Editing a nanobody against riboflavin synthase

The target is riboflavin synthase, the enzyme that catalyzes the last step in making vitamin B2. The modelled site is a surface of strands with neighboring loops and helical residues, where charged side chains lie alongside nonpolar ones.

Target sequence, which may cover only part of the enzyme: MFTGIVEAIGRVVDIRPRLKEKGLRMMVEAPFYFKEDVGSGQSIAVNGTCLTVTEWKDHCFLTDISPETLDKTYFDQLSKGAGVNLERAMKFSDRVNGHWVTGHVDGIGKILKIESQGEFSKFIFEFKKEWMKYIVKKGSIAIDGISLTVNECMENQVEVMIIPETLQKTTLGQKKVGESVQVELDIIGKYVEKYIRP

Starting nanobody: EVQLVESGGGLVQAGGSLRLSCAASGFTVSDFRVDWYRQAPGKQRVVVASILLSGYASYSNSVKGRFTISRDNAKNTVYLQMNSLKPEDTAVYYCAAIQPGLGPDERIEYWGQGTQVTVSS

Structure prediction before any mutation:
Amino acid sequence: MFTGIVEAIGRVVDIRPRLKEKGLRMMVEAPFYFKEDVGSGQSIAVNGTCLTVTEWKDHCFLTDISPETLDKTYFDQLSKGAGVNLERAMKFSDRVNGHWVTGHVDGIGKILKIESQGEFSKFIFEFKKEWMKYIVKKGSIAIDGISLTVNECMENQVEVMIIPETLQKTTLGQKKVGESVQVELDIIGKYVEKYIRP
Amino acid sequence: EVQLVESGGGLVQAGGSLRLSCAASGFTVSDFRVDWYRQAPGKQRVVVASILLSGYASYSNSVKGRFTISRDNAKNTVYLQMNSLKPEDTAVYYCAAIQPGLGPDERIEYWGQGTQVTVSS
């Protein structure tokens, strides 16, 4: 479980097909103190995707990405050198400063527009039509592992306002119009939709 | 020829400041993670600051808020700005440039010779 409060921007050191098995193997550079807290078999969210640490080398962690995860994410489009948002899995006593983020990405959205508004930036995303029933104004959504509040939503578009700190401390500050983002819908929205709407 | 050279160490009073430089030649420093380590007398070498390939800076708890790591790509140099120095910061400071990789043949690691920092009370 995660909060959607990104801790660091890491970098993909290497990403390649697994030998004799399906999926990818990825090596990710992380802050040196992550190794002290996260052991093998524990999880780190990478762009909002819960991935299991298999091994640590030089403050980089190794992880395997299943074909099922690849179907929902853009990891197969990442290359060596790509920046990625990192968050360690919650401890029992941690604060949920964002929202409940499972690390199970629902799919890929696309950036349609970025507008500067003083120090803030407005992002407009294009999402799948079928996702819009899980998204409400002032609700929460995770985009590339970042917990964000929905400012407006209509048809298949979602608008968020991004504060300067988020632009500086996450990969959103480096994203351009037309680029993909990984999206996790609020788990609360999924359960409400399932049980209220037959 | 590959070199990584630290400079800027010296004697300073408690509460003072120093700026260490880690100058790279023979390779592009921005292709590497650069760590600053320190080794106090009789102790093991420990990392105090890192600048990742992404440019993200991180710090040990003992120096957070007092030290700042930065990179100047035009000068091929990494800096460690050390403010509010304390006697316990006395150590030999080393920079290391690391290009991590999956296999041992894909990994590159360079070390400087170290620069002494002495903080008097």

Residues are numbered sequentially along each chain, not by an antibody scheme. The nanobody's first binding loop, CDR1, faces target Glu29 and His59. CDR2 lies along target Glu7 to Arg11 and Glu29 to Tyr33, while CDR3 reaches the area around target Val13, Met27 and Asp58. All structures and outcomes here are computed predictions about the interface, untested by experiment. Each variant is compared with the working design, the best one so far.

With R33N in CDR1, predicted affinity falls, and the edit is dropped. Binder Arg33 forms a salt bridge with target Glu29 and rests against target His59. Asparagine is shorter and uncharged, so losing that bridge is a likely cause, although the variant cannot be placed reliably on the target.

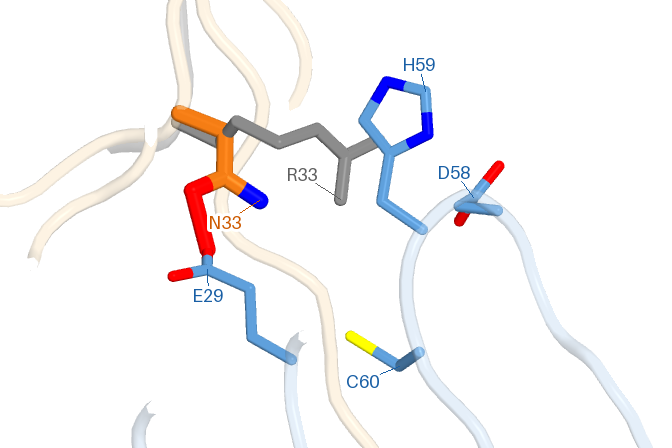
R33N near target Glu29 and His59, with the old side chain in gray, the new one in orange and target residues in blue. In every panel, a dashed line is a polar contact in that particular model; the text counts only contacts that most of the models share.

Pairing L52R with G101M makes predicted affinity fall sharply, and no dependable binding mode emerges. Binder Leu52 sits against target Glu29, Ala30 and Pro31, while binder Gly101 grazes target Val13, Met27 and Lys57. Either larger side chain could crowd the interface, but their effects cannot be separated.

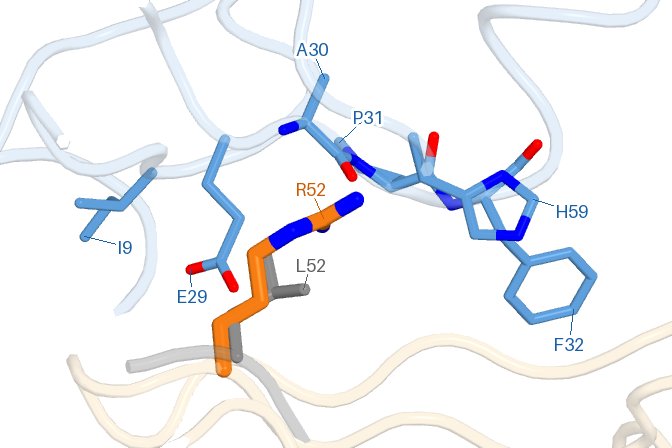
L52R, laid onto the earlier design's pose, beside target Glu29, Ala30 and Pro31.

R33G together with R107Q is predicted to destabilize the complex. The two binder arginines pair with target Glu29 and Asp58, respectively, and neither replacement carries a charge. The variant's placement is uncertain, but the result fits an acidic patch that prefers positive partners.

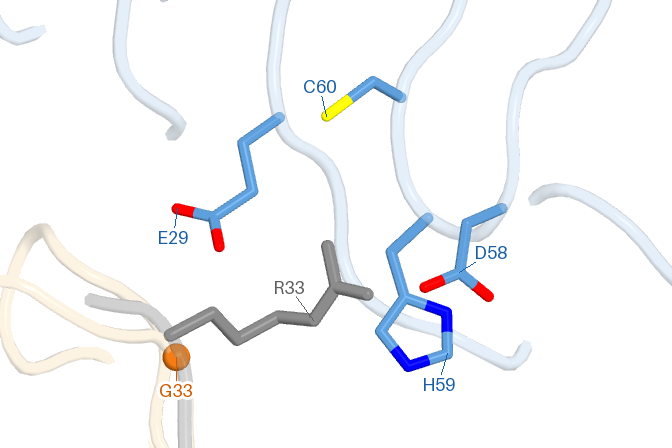
R33G with target Glu29, Asp58 and His59.

G101P alone is predicted to destabilize the complex greatly, leaving no trustworthy model of its contacts. Glycine probably lets CDR3 pass close to target Val13 and Met27. Proline adds bulk and restricts the backbone, and either could disturb that fit.

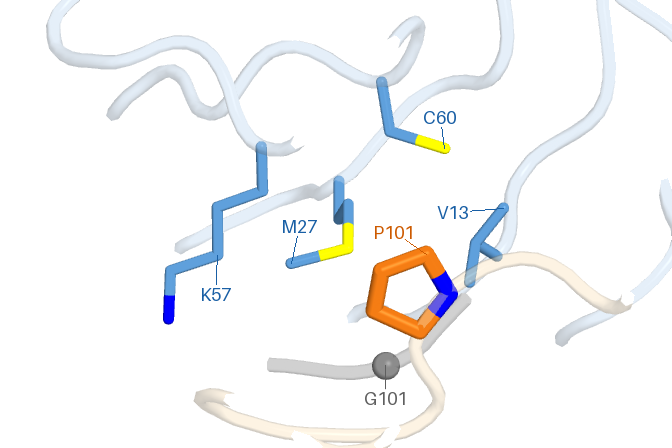
G101P among target Val13, Met27, Lys57 and Cys60.

When L53M accompanies G101P, predicted affinity again falls steeply, and the starting nanobody remains the working design. Binder Leu53 lies against target Arg11 and Glu29 and shares backbone hydrogen bonds with them. The variant's contacts are unclear, and since G101P is so damaging alone, this says little about methionine.

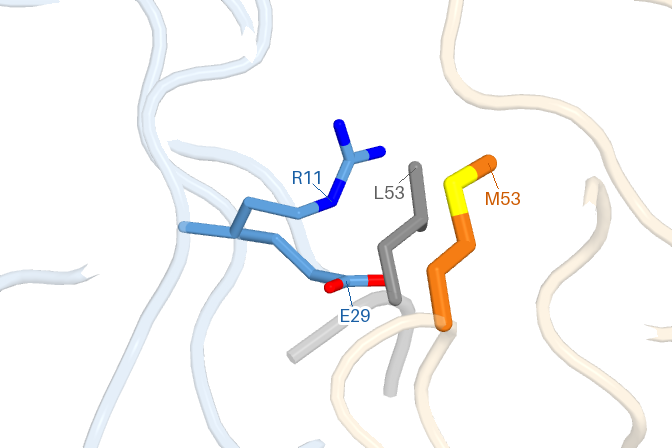
L53M next to target Arg11 and Glu29.

With G103E in CDR3, predicted affinity rises, and this variant becomes the working design. Neither residue holds a steady contact with the target. Elsewhere, binder Tyr56 gains contact with target Glu7, but binder Leu52 leaves target Ala30 and binder Leu53 loses its backbone hydrogen bonds. These contacts do not explain the gain; an effect on loop shape is one possibility.

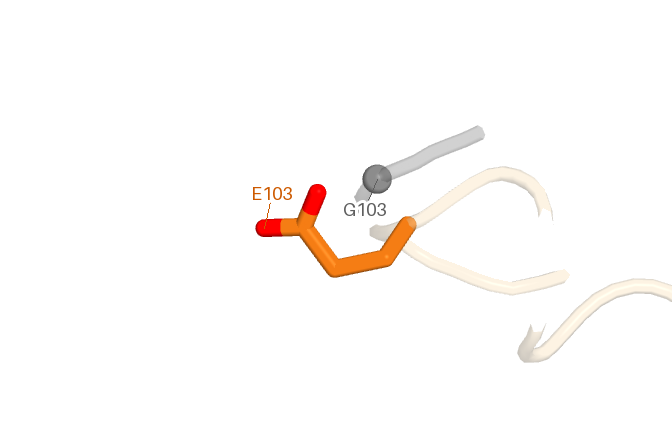
G103E, with no target residue close enough to be drawn.

S58V in CDR2 is predicted to stabilize the complex and is carried forward. Serine touches target Phe32 and Tyr33; valine keeps both and adds target Pro31. Its branched, nonpolar side chain plausibly suits these rings better than a hydroxyl does. Other contacts shift too: binder Arg33 trades a salt bridge with target Asp58 for a hydrogen bond to the backbone of target Ala30. Binder Leu52 settles against target Ala30 and Pro31, while binder Tyr56 releases target Pro31 and Tyr33.

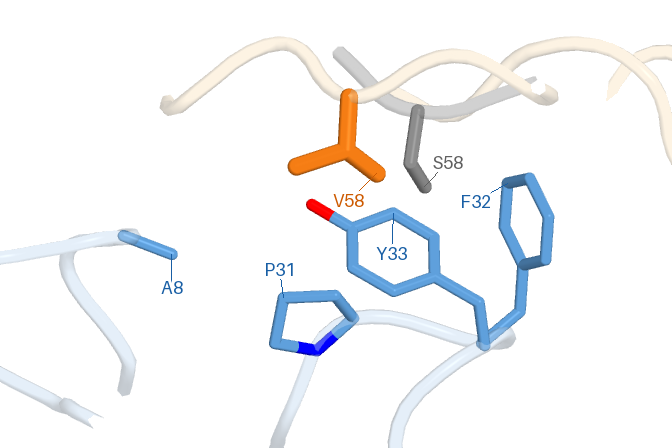
S58V beside target Pro31, Phe32 and Tyr33.

Predicted affinity falls sharply with S54A, so serine stays. Alanine still touches target Ile9 but has no hydroxyl to hydrogen bond with its backbone, and binder Arg33 and Leu52 both lose contact with target Ala30. So large a cost for one oxygen atom suggests that this bond helps position CDR2.

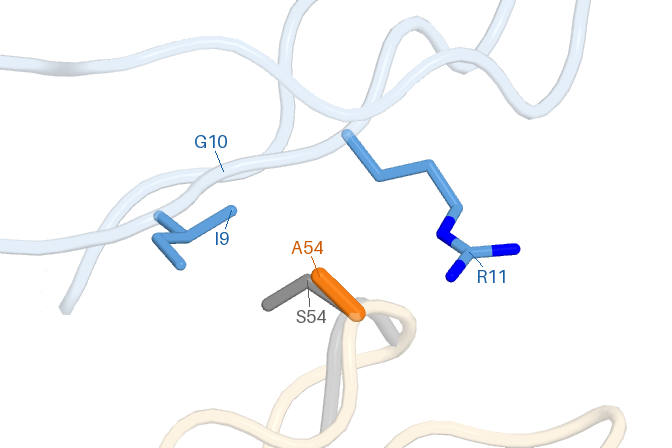
S54A alongside target Ile9, Gly10 and Arg11.

S50E and A57P together are predicted to stabilize the complex, and both join the working design. Binder Glu50 keeps serine's contact with target Phe32 and, with its longer reach, adds a hydrogen bond to that residue's backbone. Binder position 57 has no lasting target contact before or after, though proline might stiffen the loop. Either edit could account for the gain.

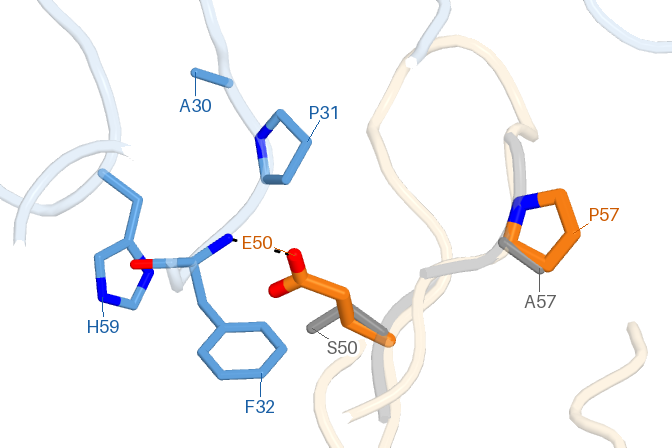
S50E and A57P with target Ala30, Pro31, Phe32 and His59.

For D35T with R107K, predicted affinity falls, and neither is kept. Binder position 35 only brushes target His59 in both forms. At binder position 107, lysine loses arginine's salt bridge and close fit with target Asp58. That is the more visible change, but D35T may also contribute.

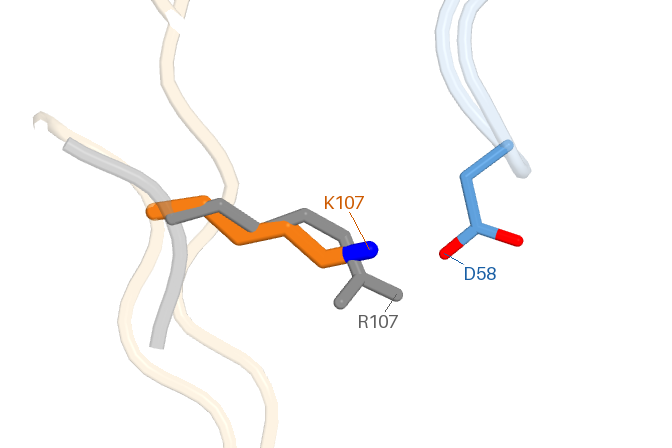
R107K near target Asp58.

Y56N is predicted to destabilize the complex and is set aside. In the working design, binder Tyr56 spreads across target Glu7, Ala8, Ile9 and Lys169 and hydrogen bonds to the Glu7 backbone. The smaller asparagine scarcely reaches Ile9. Binder Glu106 gains a salt bridge with target Arg16 but also approaches the like-charged target Asp14, and this apparently does not make up for the lost ring.

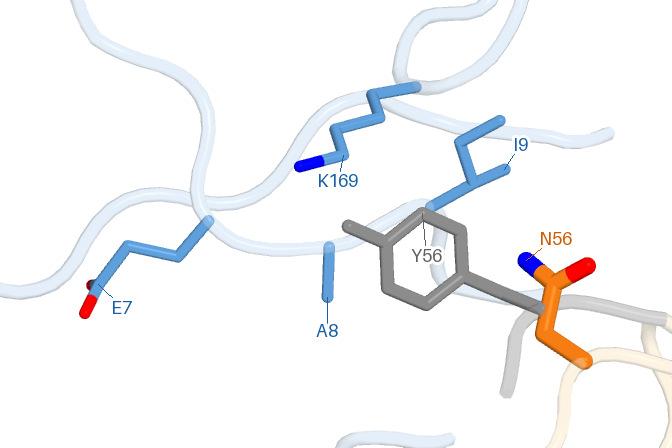
Y56N with target Glu7, Ala8, Ile9 and Lys169.

Combining E50L with P100V makes predicted affinity fall steeply, with no convincing placement on the target. Leucine cannot make the side-chain hydrogen bond from binder Glu50 to target Phe32, and valine may reshape CDR3 where binder Pro100 meets target Val13 and Cys60. Neither edit can be singled out, and both are discarded.

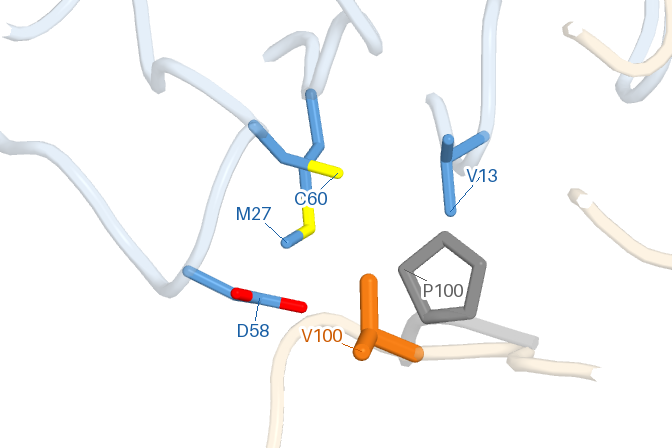
P100V near target Val13, Met27 and Cys60.

L53Y is predicted to destabilize the complex greatly, so leucine stays. Tyrosine keeps contact with target Arg11, reaches target Val13 and Gly81, and hydrogen bonds to the Gly81 backbone. However, it gives up the backbone bond to Arg11 and the packing against target Glu29, while binder Leu52 loses target Pro31. The larger ring may lever CDR2 out of place, a reminder that new contacts can come at the expense of existing ones.

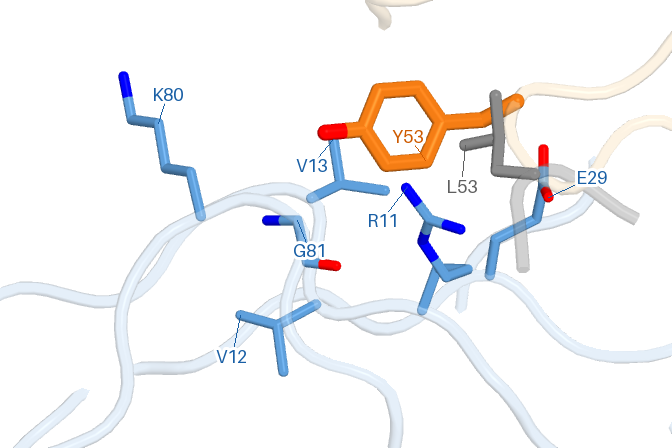
L53Y among target Arg11, Val13, Glu29 and Gly81.

With V58S, which restores the starting residue, predicted affinity falls, and valine is retained. Serine still meets target Phe32 and Tyr33 but loses Pro31, and binder Tyr56 loses target Lys169. This mirrors S58V and supports the inference that the patch prefers a nonpolar partner.

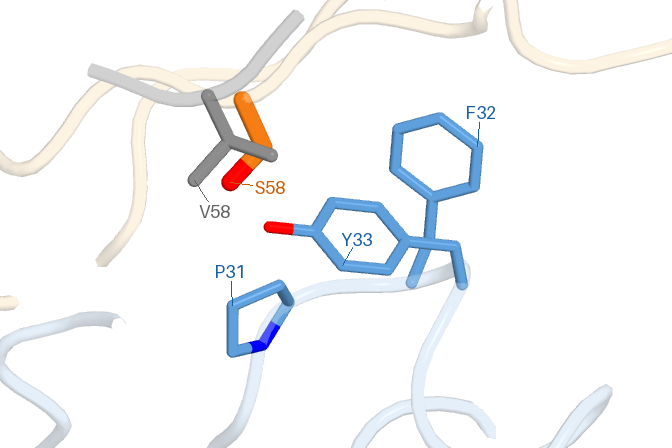
V58S beside target Pro31, Phe32 and Tyr33.

Y59N with R107K is predicted to destabilize the complex, leaving the working design unchanged. Binder Tyr59 skims target Phe32 and Tyr33, whereas asparagine skims only Phe32. Lysine keeps the salt bridge to target Asp58 this time but lacks arginine's packing, and binder Leu102 loses target Leu62. Arginine's broad, flat tip may matter beyond its charge, although R107K is never tested alone.

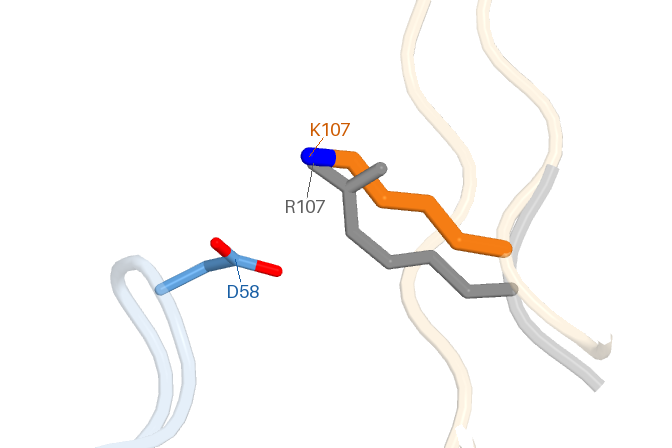
R107K and target Asp58.

The best design overall carries S50E, A57P, S58V and G103E. Its predicted affinity is far above that of the starting nanobody, and its interface is modelled with confidence.

Final sequence: EVQLVESGGGLVQAGGSLRLSCAASGFTVSDFRVDWYRQAPGKQRVVVAEILLSGYPVYSNSVKGRFTISRDNAKNTVYLQMNSLKPEDTAVYYCAAIQPGLEPDERIEYWGQGTQVTVSS

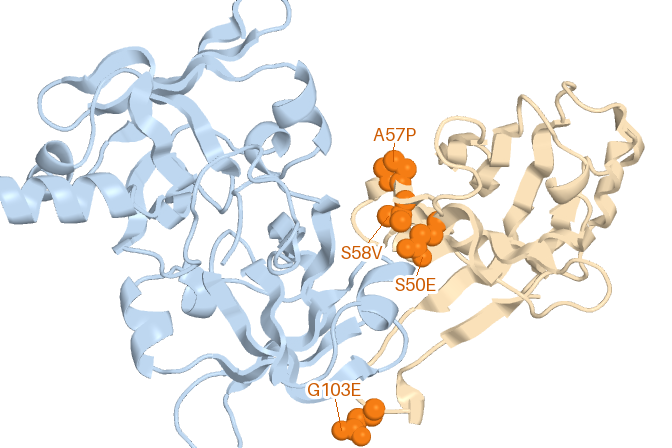
The whole final complex, with the target in pale blue, the binder in pale orange and the side chains that differ from the start as orange spheres.

The predictions favor a CDR2 that combines close packing with hydrogen bonds to the target backbone. The clearest evidence, from single edits, supports a small hydroxyl at binder position 54 for target Ile9, tyrosine at 56 across target Glu7 to Ile9, leucine over tyrosine at 53, and nonpolar valine at 58 against target Pro31 to Tyr33. Binder Val47, Leu52 and Glu50 complete the cover around target Pro31 and Phe32, though Glu50 is favored only in company with Pro57.

Beyond CDR2, the predictions favor arginine at binder position 33 for target Glu29, and probably at 107 for target Asp58. In CDR3, Pro100 and Leu102 supply nonpolar contacts on either side of Gly101, and Glu103 helps for reasons the contacts leave open. The changes to avoid, by these predictions, are proline and perhaps other bulk at 101, a large ring at 53, loss of the hydroxyl at 54, a small residue at 56, and neutral replacements for the arginines facing the acidic patch.